Biochemist: The target is a lysozyme from Bacillaceae: MQPRNPDNVQGLDVSQHQGDINWTLVFEAGKSFVFIKATEGATVKDAKFDFNYTEAQNAGLYVGAYHYAYPESMDDPILEADYFIDTVNGAGGFEGDLRLPPVLDFETNQGGLDKDQLSEWARIWMERVMEQVGIKPIVYTYLDFGRRSLNESLGEYPLWFARYDVQQPEDFSGWSEWRFLQYTNSGRVSGIMGNVDLNDFDGSIETLEQFRIDSMLW

The starting minibinder is: ESFEERLEKLFEKFEKKAEEIRKNEGGEDREKALEKLFENFLKALDLLEKVNRRAKAREAKKKQ

The predicted pose of the binder on its target:
């Protein structure tokens, strides 16, 4: 995949585990975007989602919501997608000039699904979100999980790749490029106590804005 | 890329998608798909205008 560029736009991702965040300080520290945990499985809402999703945008960051998948069977991707959609709609929705596309956080296999089933699980979730929201979602995953658990069918979706301590990430599982790279889980950012995940976006702020426009499905 | 070039690309994407729907769908399903496509096009157009406004604001700050 493409190497990291020092001029890449910087962002972070957070959940309730980052506690109380001063989003003005995060923006002033030069962060331009954030992915924020909304939901996990069919029933769990992140306790800080509403605050983070509202206040990060108010501070001037581009904000996207992510869903932590809990694949137990092929009966649940629609349930998880609908719960995620309802939760985000309750917090101001997916539309706006500072919105980023929604994300499927795909890093577990609770039901022991095979590669084709697990990839189909994700595809059903992605298509449900596309149908209901009109935005092409992003897949978040990491190298070992992708190689072990996913076929190539998800390669049509933009990748948010978790790959630490590398300059040039590996191709895998139908992806030959990344759009977002989570390059550390041990970042330090003004306004946040403790460790936080840090991300590159592959380009400038103008390219990030165009990526959002390009994600509009129609 | 200029705003005009981005706008032109957006119209080209809309036209291509509309033609695909006309070829692949029929009757009431086609009409519903075209209506949804147009609604999403209008949302994308609104977003593009807002993005352009932000880009102009960034350029003005750099000149200060």
């Amino acid at each position: 995949m493409q190497p990291r560029n020092p001029d890449n736009v910087q962002g972070l991702d957070v959940s309730q585990h980052q506690g109380d965040i001063n989003w003005t300080l995060v923006f002033e520290a030069g962060k331009s975007f954030v992915f924020i945990k909304a939901t996990e499985g069919a029933t769990v809402k992140d306790a800080k989602f509403d605050f983070n999703y509202t206040e990060a945008q108010n501070a001037g960051l581009y904000v996207g919501a992510y869903h932590y998948a809990y694949p137990e069977s092929m009966d649940d991707p629609i349930l998880e997608a609908d719960y995620f959609i309802d939760t985000v709609n309750g917090a101001g929705g997916f539309e706006g000039d500072l919105r980023l596309p929604p994300v499927l956080d795909f890093e577990t296999n609770q039901g022991g699904l095979d590669k084709d089933q697990l990839s189909e699980w994700a595809r059903i979730w992605m298509e449900r979100v596309m149908e209901q929201v009109g935005i092409k979602p992003i897949v978040y995953t990491y190298l070992d999980f992708g190689r072990r658990s996913l076929n190539e069918s998800l390669g049509e979706y933009p990748l948010w790749f978790a790959r630490y301590d590398v300059q040039q990430p590996e191709d895998f599982s139908g992806w030959s490029e990344w759009r977002f790279l989570q390059y550390t889980n041990s970042g330090r950012v003004s306004g946040i106590m403790g460790n936080v995940d840090l991300n590159d976006f592959d380009g400038s702020i103008e390219t990030l804005e165009q990526f959002r426009i390009d994600s509009m499905l129609w | 890329e200029s705003f005009e070039e981005r706008l032109e690309k957006l119209f080209e994407k809309f036209e291509k998608k509309a033609e695909e729907i006309r070829k692949n769908e029929g009757g009431e399903d086609r009409e519903k798909a075209l209506e949804k496509l147009f609604e999403n096009f209008l949302k994308a157009l609104d977003l593009l205008e807002k993005v352009n406004r932000r880009a102009k604001a960034r350029e003005a700050k750099k000149k200060q």

Structural biologist: Every structure and outcome here comes from computational prediction, with nothing measured in an assay.

Biochemist: What happens with Asn40→Val and Leu47→Arg, both in the binder's second helix?

Structural biologist: The variant underperforms the starting design badly in silico, with no reliable binding arrangement. Asn40 originally hydrogen-bonds to the backbone of target Leu217, which valine's side chain cannot do, and Leu47 lies against target Asp97, Arg212 and Ile213. Arginine might repel Arg212, but either mutation could be responsible.

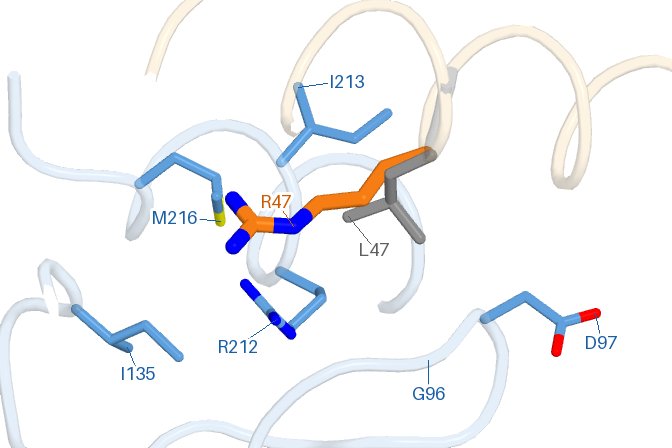
Leu47→Arg overlaid on the earlier pose near Asp97, Arg212 and Ile213, with the old side chain gray, the new one orange and target residues blue. Dashes in these pictures mark polar contacts in a single prediction; the description keeps to bonds found in a majority of the models.

Biochemist: And Leu47→Ala with Val51→Thr, a turn further along?

Structural biologist: That pair is expected to hurt. Of leucine's target partners, alanine keeps only Ile213, while threonine retains target Glu209 but loses Ile213. Less nonpolar coverage probably costs more than a new salt bridge from binder Lys50 to target Asp97 repays.

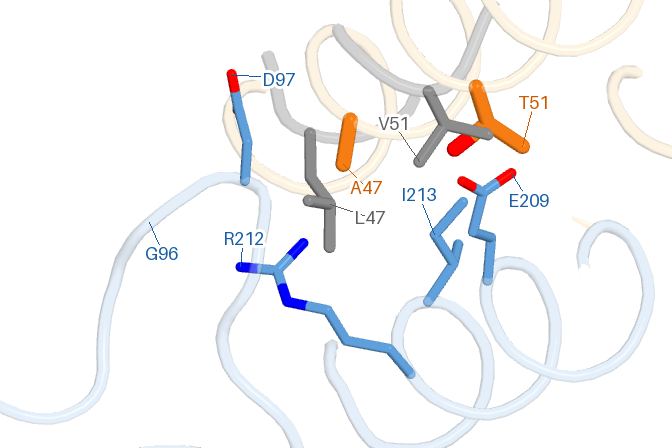
Leu47→Ala and Val51→Thr with target Asp97, Glu209, Arg212 and Ile213.

Biochemist: What about Ala44→Gln and Leu47→Ile, in the same helix?

Structural biologist: A large predicted loss, leaving the placement uncertain. Ala44 sits against target Met216 and Trp218, where glutamine may be crowded, and isoleucine branches closer to the backbone than leucine. Their effects cannot be separated.

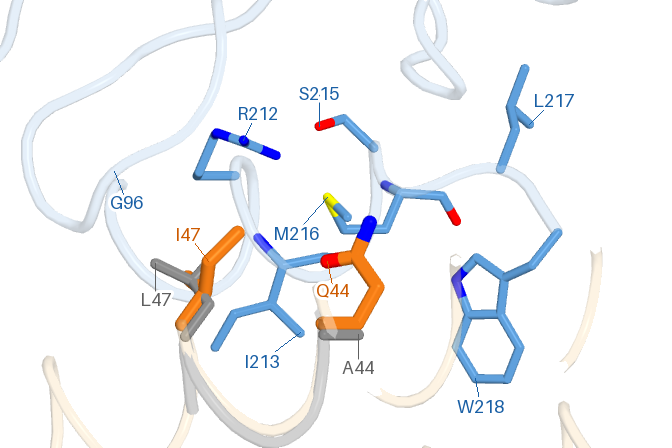
Ala44→Gln and Leu47→Ile overlaid on the earlier pose near target Ile213, Met216 and Trp218.

Biochemist: Lys36→His and Arg58→Asn, toward opposite ends of that helix?

Structural biologist: Together they are predicted to weaken binding. Lys36 hydrogen-bonds to the backbone of target Glu131, while Arg58 touches target Ile205 and forms salt bridges with Glu206 and Glu209. Neither shorter replacement maintains contact, and new interactions from the first helix apparently don't compensate.

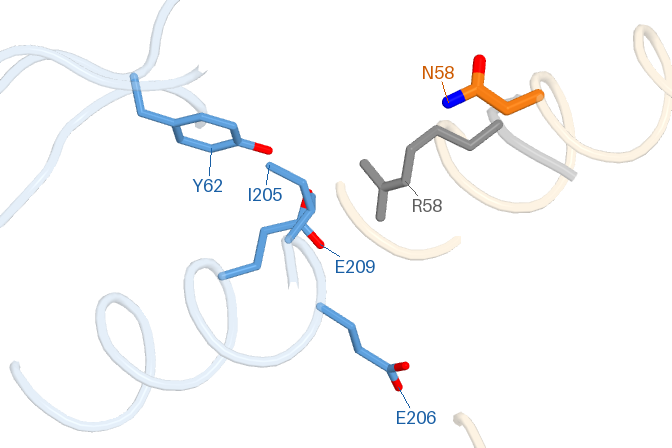
Arg58→Asn with target Ile205, Glu206 and Glu209.

Biochemist: How does Phe14→Tyr, in the first helix, compare?

Structural biologist: It is essentially neutral in silico. Either ring rests against target Trp218, and the hydroxyl finds no new target partner. The starting design remains the incumbent.

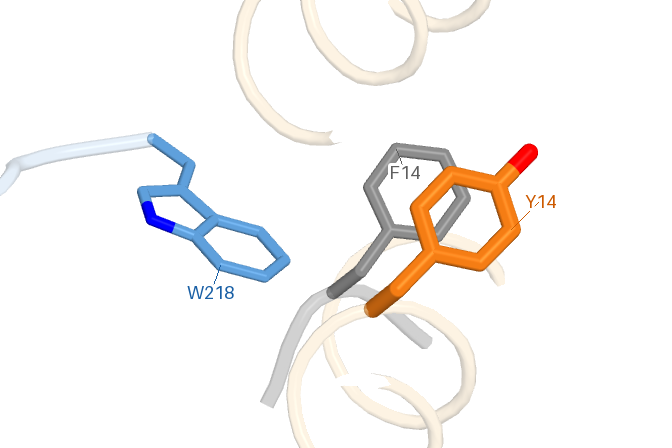
Phe14→Tyr beside target Trp218.

Biochemist: And its neighbor, Lys13→Arg?

Structural biologist: This one outperforms the start in silico and becomes the incumbent. Lysine leans on target Trp218, whereas arginine lies along target Asp214 and Leu217, hydrogen-bonds to their backbones and forms a salt bridge with Asp214. Binder Leu10 and Phe41 also gain contact with Leu217, so a closer fit around that residue may be the benefit.

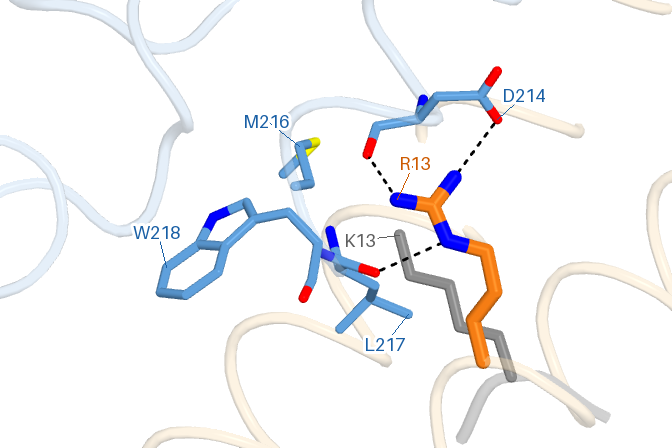
Lys13→Arg with target Asp214, Leu217 and Trp218.

Biochemist: What does Phe41→Ile do in the second helix?

Structural biologist: It is expected to hurt. Phenylalanine reaches target Leu217, but isoleucine has no lasting target contact, and binder Arg13 loses its hydrogen bond to the backbone of target Asp214. The larger ring may support this whole corner.

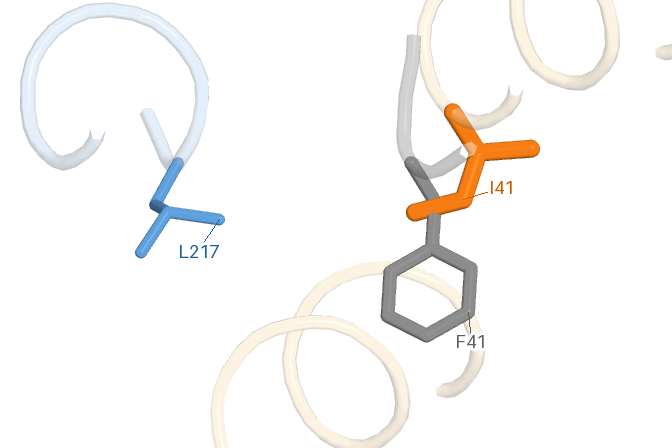
Phe41→Ile near target Leu217.

Biochemist: Leu10→Glu in the first helix, with Lys43→His in the second?

Structural biologist: Predicted binding weakens sharply, and no convincing complex emerges. Leu10 covers target Leu217, a poor neighbor for a carboxylate. Lys43 touches target Met216 and pairs with Glu95, a salt bridge that mostly neutral histidine is unlikely to preserve. Either could explain it.

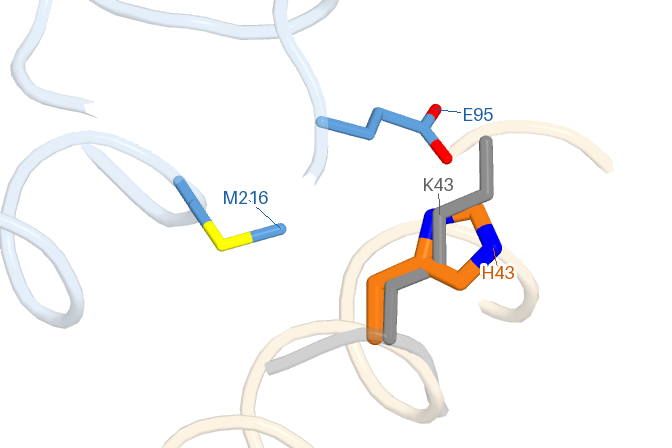
Lys43→His overlaid on the earlier pose near target Glu95 and Met216.

Biochemist: What about Ala44→Trp by itself?

Structural biologist: It underperforms the incumbent in silico. Alanine touches just target Met216; tryptophan also reaches Glu95, Ile135 and Leu217 and hydrogen-bonds to the backbone at Val133 and Gly134. But the binder shifts: its Arg13 loosens, its Leu47 leaves target Asp97, and its Glu1 approaches the like-charged target Asp214. The bulk seems to gain local contacts at the expense of the overall fit.

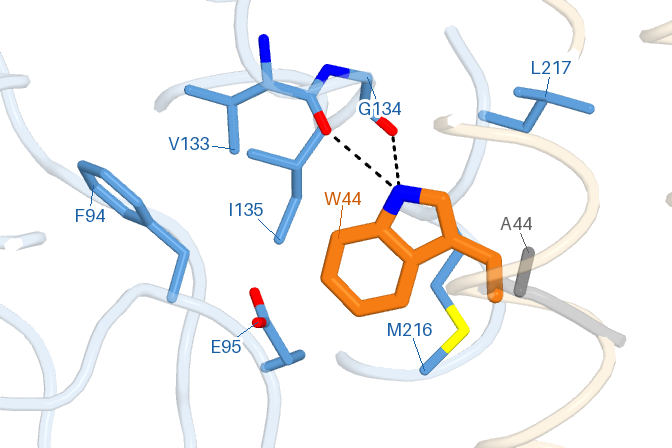
Ala44→Trp near target Val133, Gly134 and Met216, with the old binder overlaid on the new pose.

Biochemist: And Asn40→Asp, one turn earlier?

Structural biologist: A large predicted loss, with no dependable docking. In the incumbent, Asn40 only grazes target Gly134, Met216 and Leu217. Aspartate is similar in size but negative and cannot donate side-chain hydrogen bonds, which probably suits the nearby backbone carbonyls poorly.

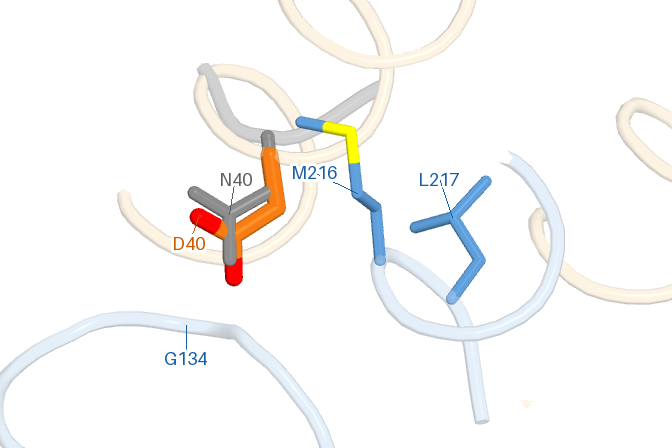
Asn40→Asp overlaid on the earlier pose near target Gly134, Met216 and Leu217.

Biochemist: Arg54→Phe, further down the second helix?

Structural biologist: That is predicted to weaken binding. Arginine forms a salt bridge with target Asp97 and touches Leu98; the ring merely rests against Asp97. Binder Lys50 takes over the charge pairing, but binder Leu47 loses contact with Asp97, so the exchange appears incomplete.

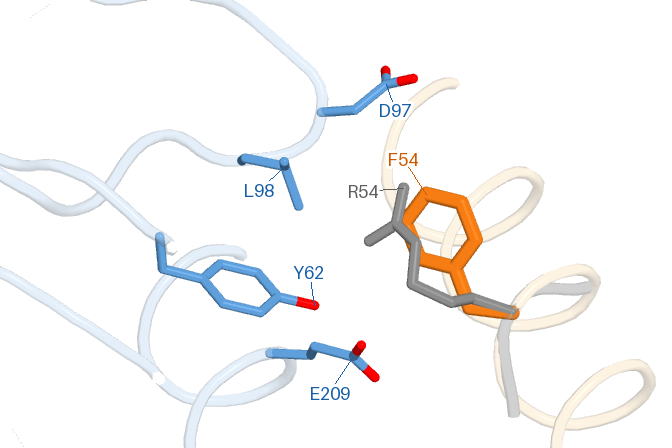
Arg54→Phe with target Asp97 and Leu98.

Biochemist: How about Arg6→Lys in the first helix and Leu45→Ile in the second?

Structural biologist: The pair is a predicted gain and becomes the incumbent. Arg6's hydrogen bond to target Gln210 dwindles to a glancing touch, and neither residue at 45 consistently meets the target. Binder Arg58 gains some contact with target Glu206, but the contacts don't really explain the result or single out a mutation.

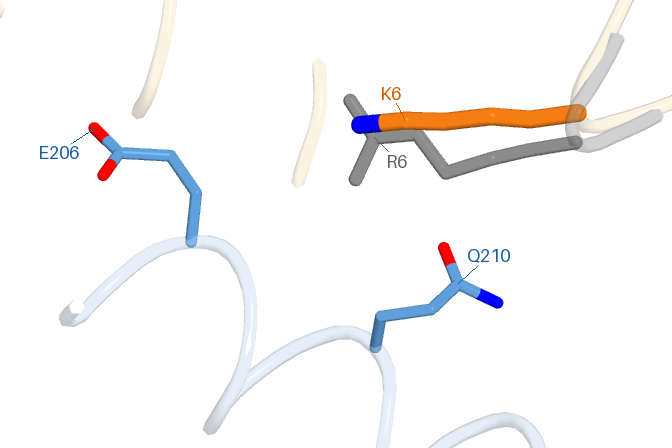
Arg6→Lys near target Glu206 and Gln210.

Biochemist: What does Asn40→Arg do?

Structural biologist: It is predicted to strengthen binding, and it is carried forward. Where asparagine only brushes the surface, arginine stretches across target Gly134, Met216 and Trp218, hydrogen-bonding to the backbone at Met216 and Trp218. A long, flexible hydrogen-bond donor seems to suit this spot, although binder Arg58 gives up its added contact with target Glu206.

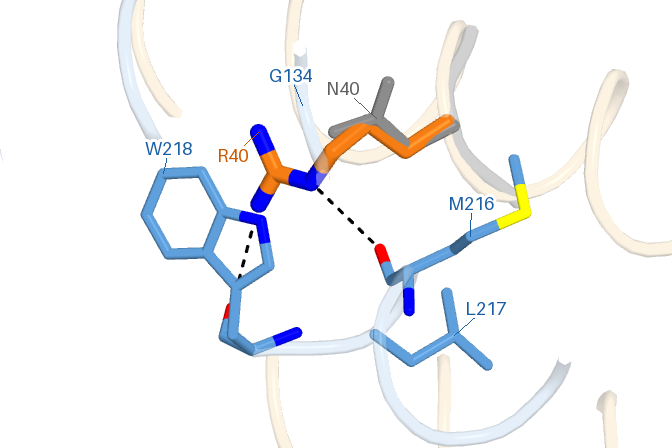
Asn40→Arg with target Gly134, Met216 and Trp218.

Biochemist: And Glu39→Ser next door?

Structural biologist: The prediction hardly moves, so the incumbent stays. Neither side chain engages the target consistently, which may be why removing the charge matters so little.

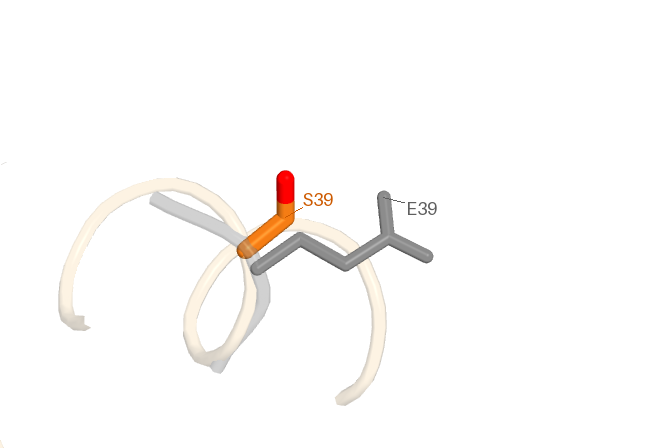
Glu39→Ser, with the old binder overlaid on the new pose and no target residue close enough to draw.

Biochemist: Arg40→Phe together with Val51→Trp?

Structural biologist: These are expected to hurt severely, and the binder's position becomes uncertain. Phenylalanine cannot make arginine's hydrogen bonds to the target backbone, and tryptophan may not fit where valine meets target Glu209 and Ile213. Neither is isolated here.

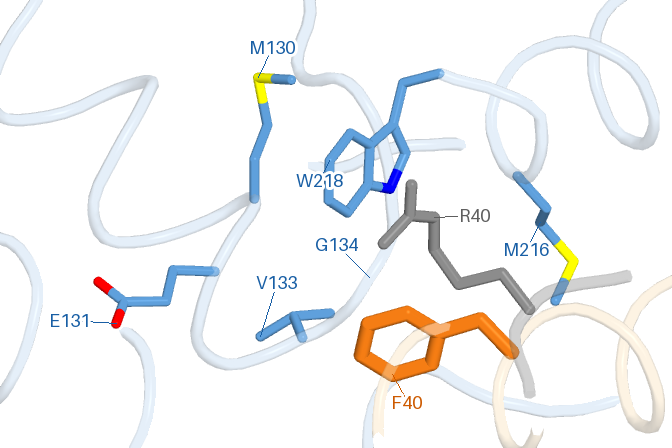
Arg40→Phe near target Gly134, Met216 and Trp218.

Biochemist: Ser2→Asn, in the binder's opening loop, with Arg40→Trp?

Structural biologist: This variant underperforms heavily in silico, without a credible bound arrangement. Ser2 has no regular target partner, whereas Arg40 holds target Met216 and Trp218. That makes tryptophan the likelier cause, though the pair alone can't establish it.

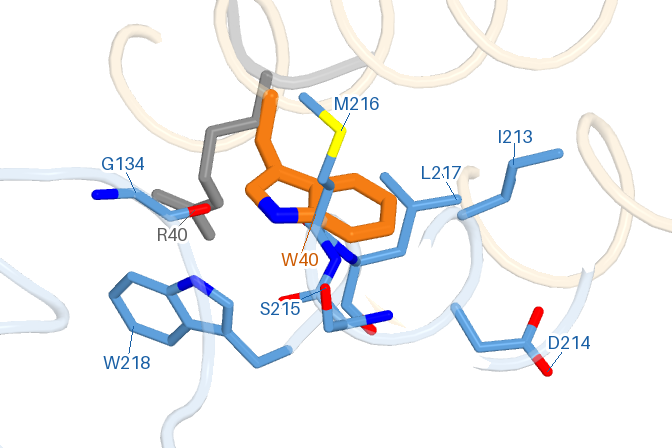
Arg40→Trp overlaid on the earlier pose near target Gly134, Met216 and Trp218.

Biochemist: And Arg40→Trp alone?

Structural biologist: Again a large predicted loss with no trustworthy placement, so this mutation suffices without Ser2→Asn. The rigid indole probably cannot follow arginine's path past target Gly134 or reproduce its hydrogen bonds to the backbone.

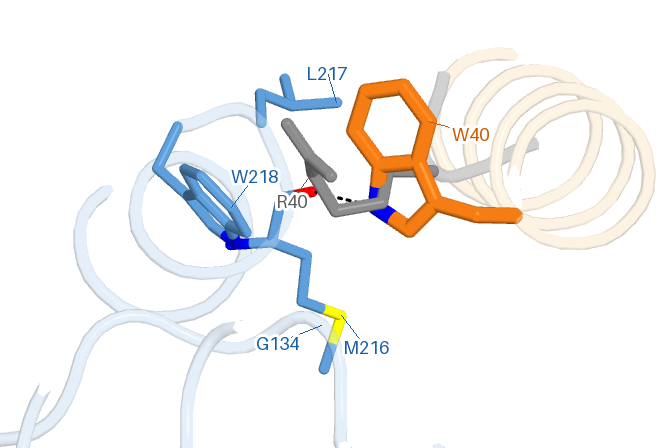
Arg40→Trp with target Gly134, Met216, Leu217 and Trp218.

Biochemist: What about Arg13→Met, in the first helix?

Structural biologist: Predicted binding is about unchanged, and the incumbent keeps arginine. Methionine loses the salt bridge and hydrogen bonds yet still lies against target Asp214 and Leu217. This suggests that covering those residues, which the original lysine doesn't do, matters more than charge.

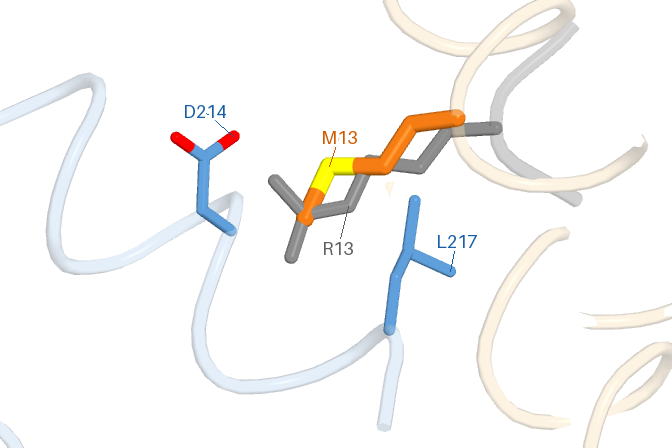
Arg13→Met with target Asp214 and Leu217.

Biochemist: Which design comes out best overall?

Structural biologist: The one carrying Arg6→Lys, Lys13→Arg, Asn40→Arg and Leu45→Ile, a large predicted gain over the start with a confidently modelled interface: ESFEEKLEKLFERFEKKAEEIRKNEGGEDREKALEKLFERFLKAIDLLEKVNRRAKAREAKKKQ

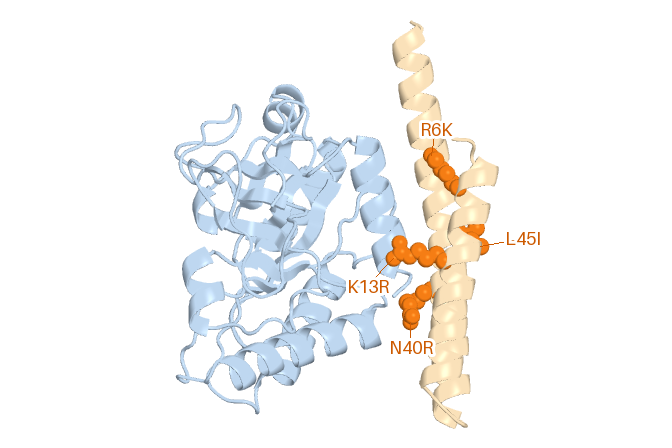
The whole final complex, with the target pale blue, the binder pale orange and side chains that differ from the start as orange spheres.

Biochemist: So what does this target want from a binder?

Structural biologist: The predictions favor a close fit around target residues Asp214 to Trp218. On the binder, that means arginine at 40 to hydrogen-bond with the backbone, arginine or methionine at 13 to cover target Asp214 and Leu217, phenylalanine over isoleucine at 41, and small alanine at 44 against target Met216.

They also favor nonpolar residues flanked by positive ones. Binder Leu47, Leu48 and Val51 cover target Ile213, and binder Leu10 covers target Leu217. Binder Lys43, Arg54 and Arg58 pair with target Glu95, Asp97 and the Glu206–Glu209 patch, respectively. Among these, only Arg54 is tested alone and Leu48 is never varied, so the individual preferences are less certain.

The predictions disfavor aspartate or tryptophan at binder position 40, tryptophan at 44, phenylalanine at 54, and shrinking Leu47 while making Val51 polar.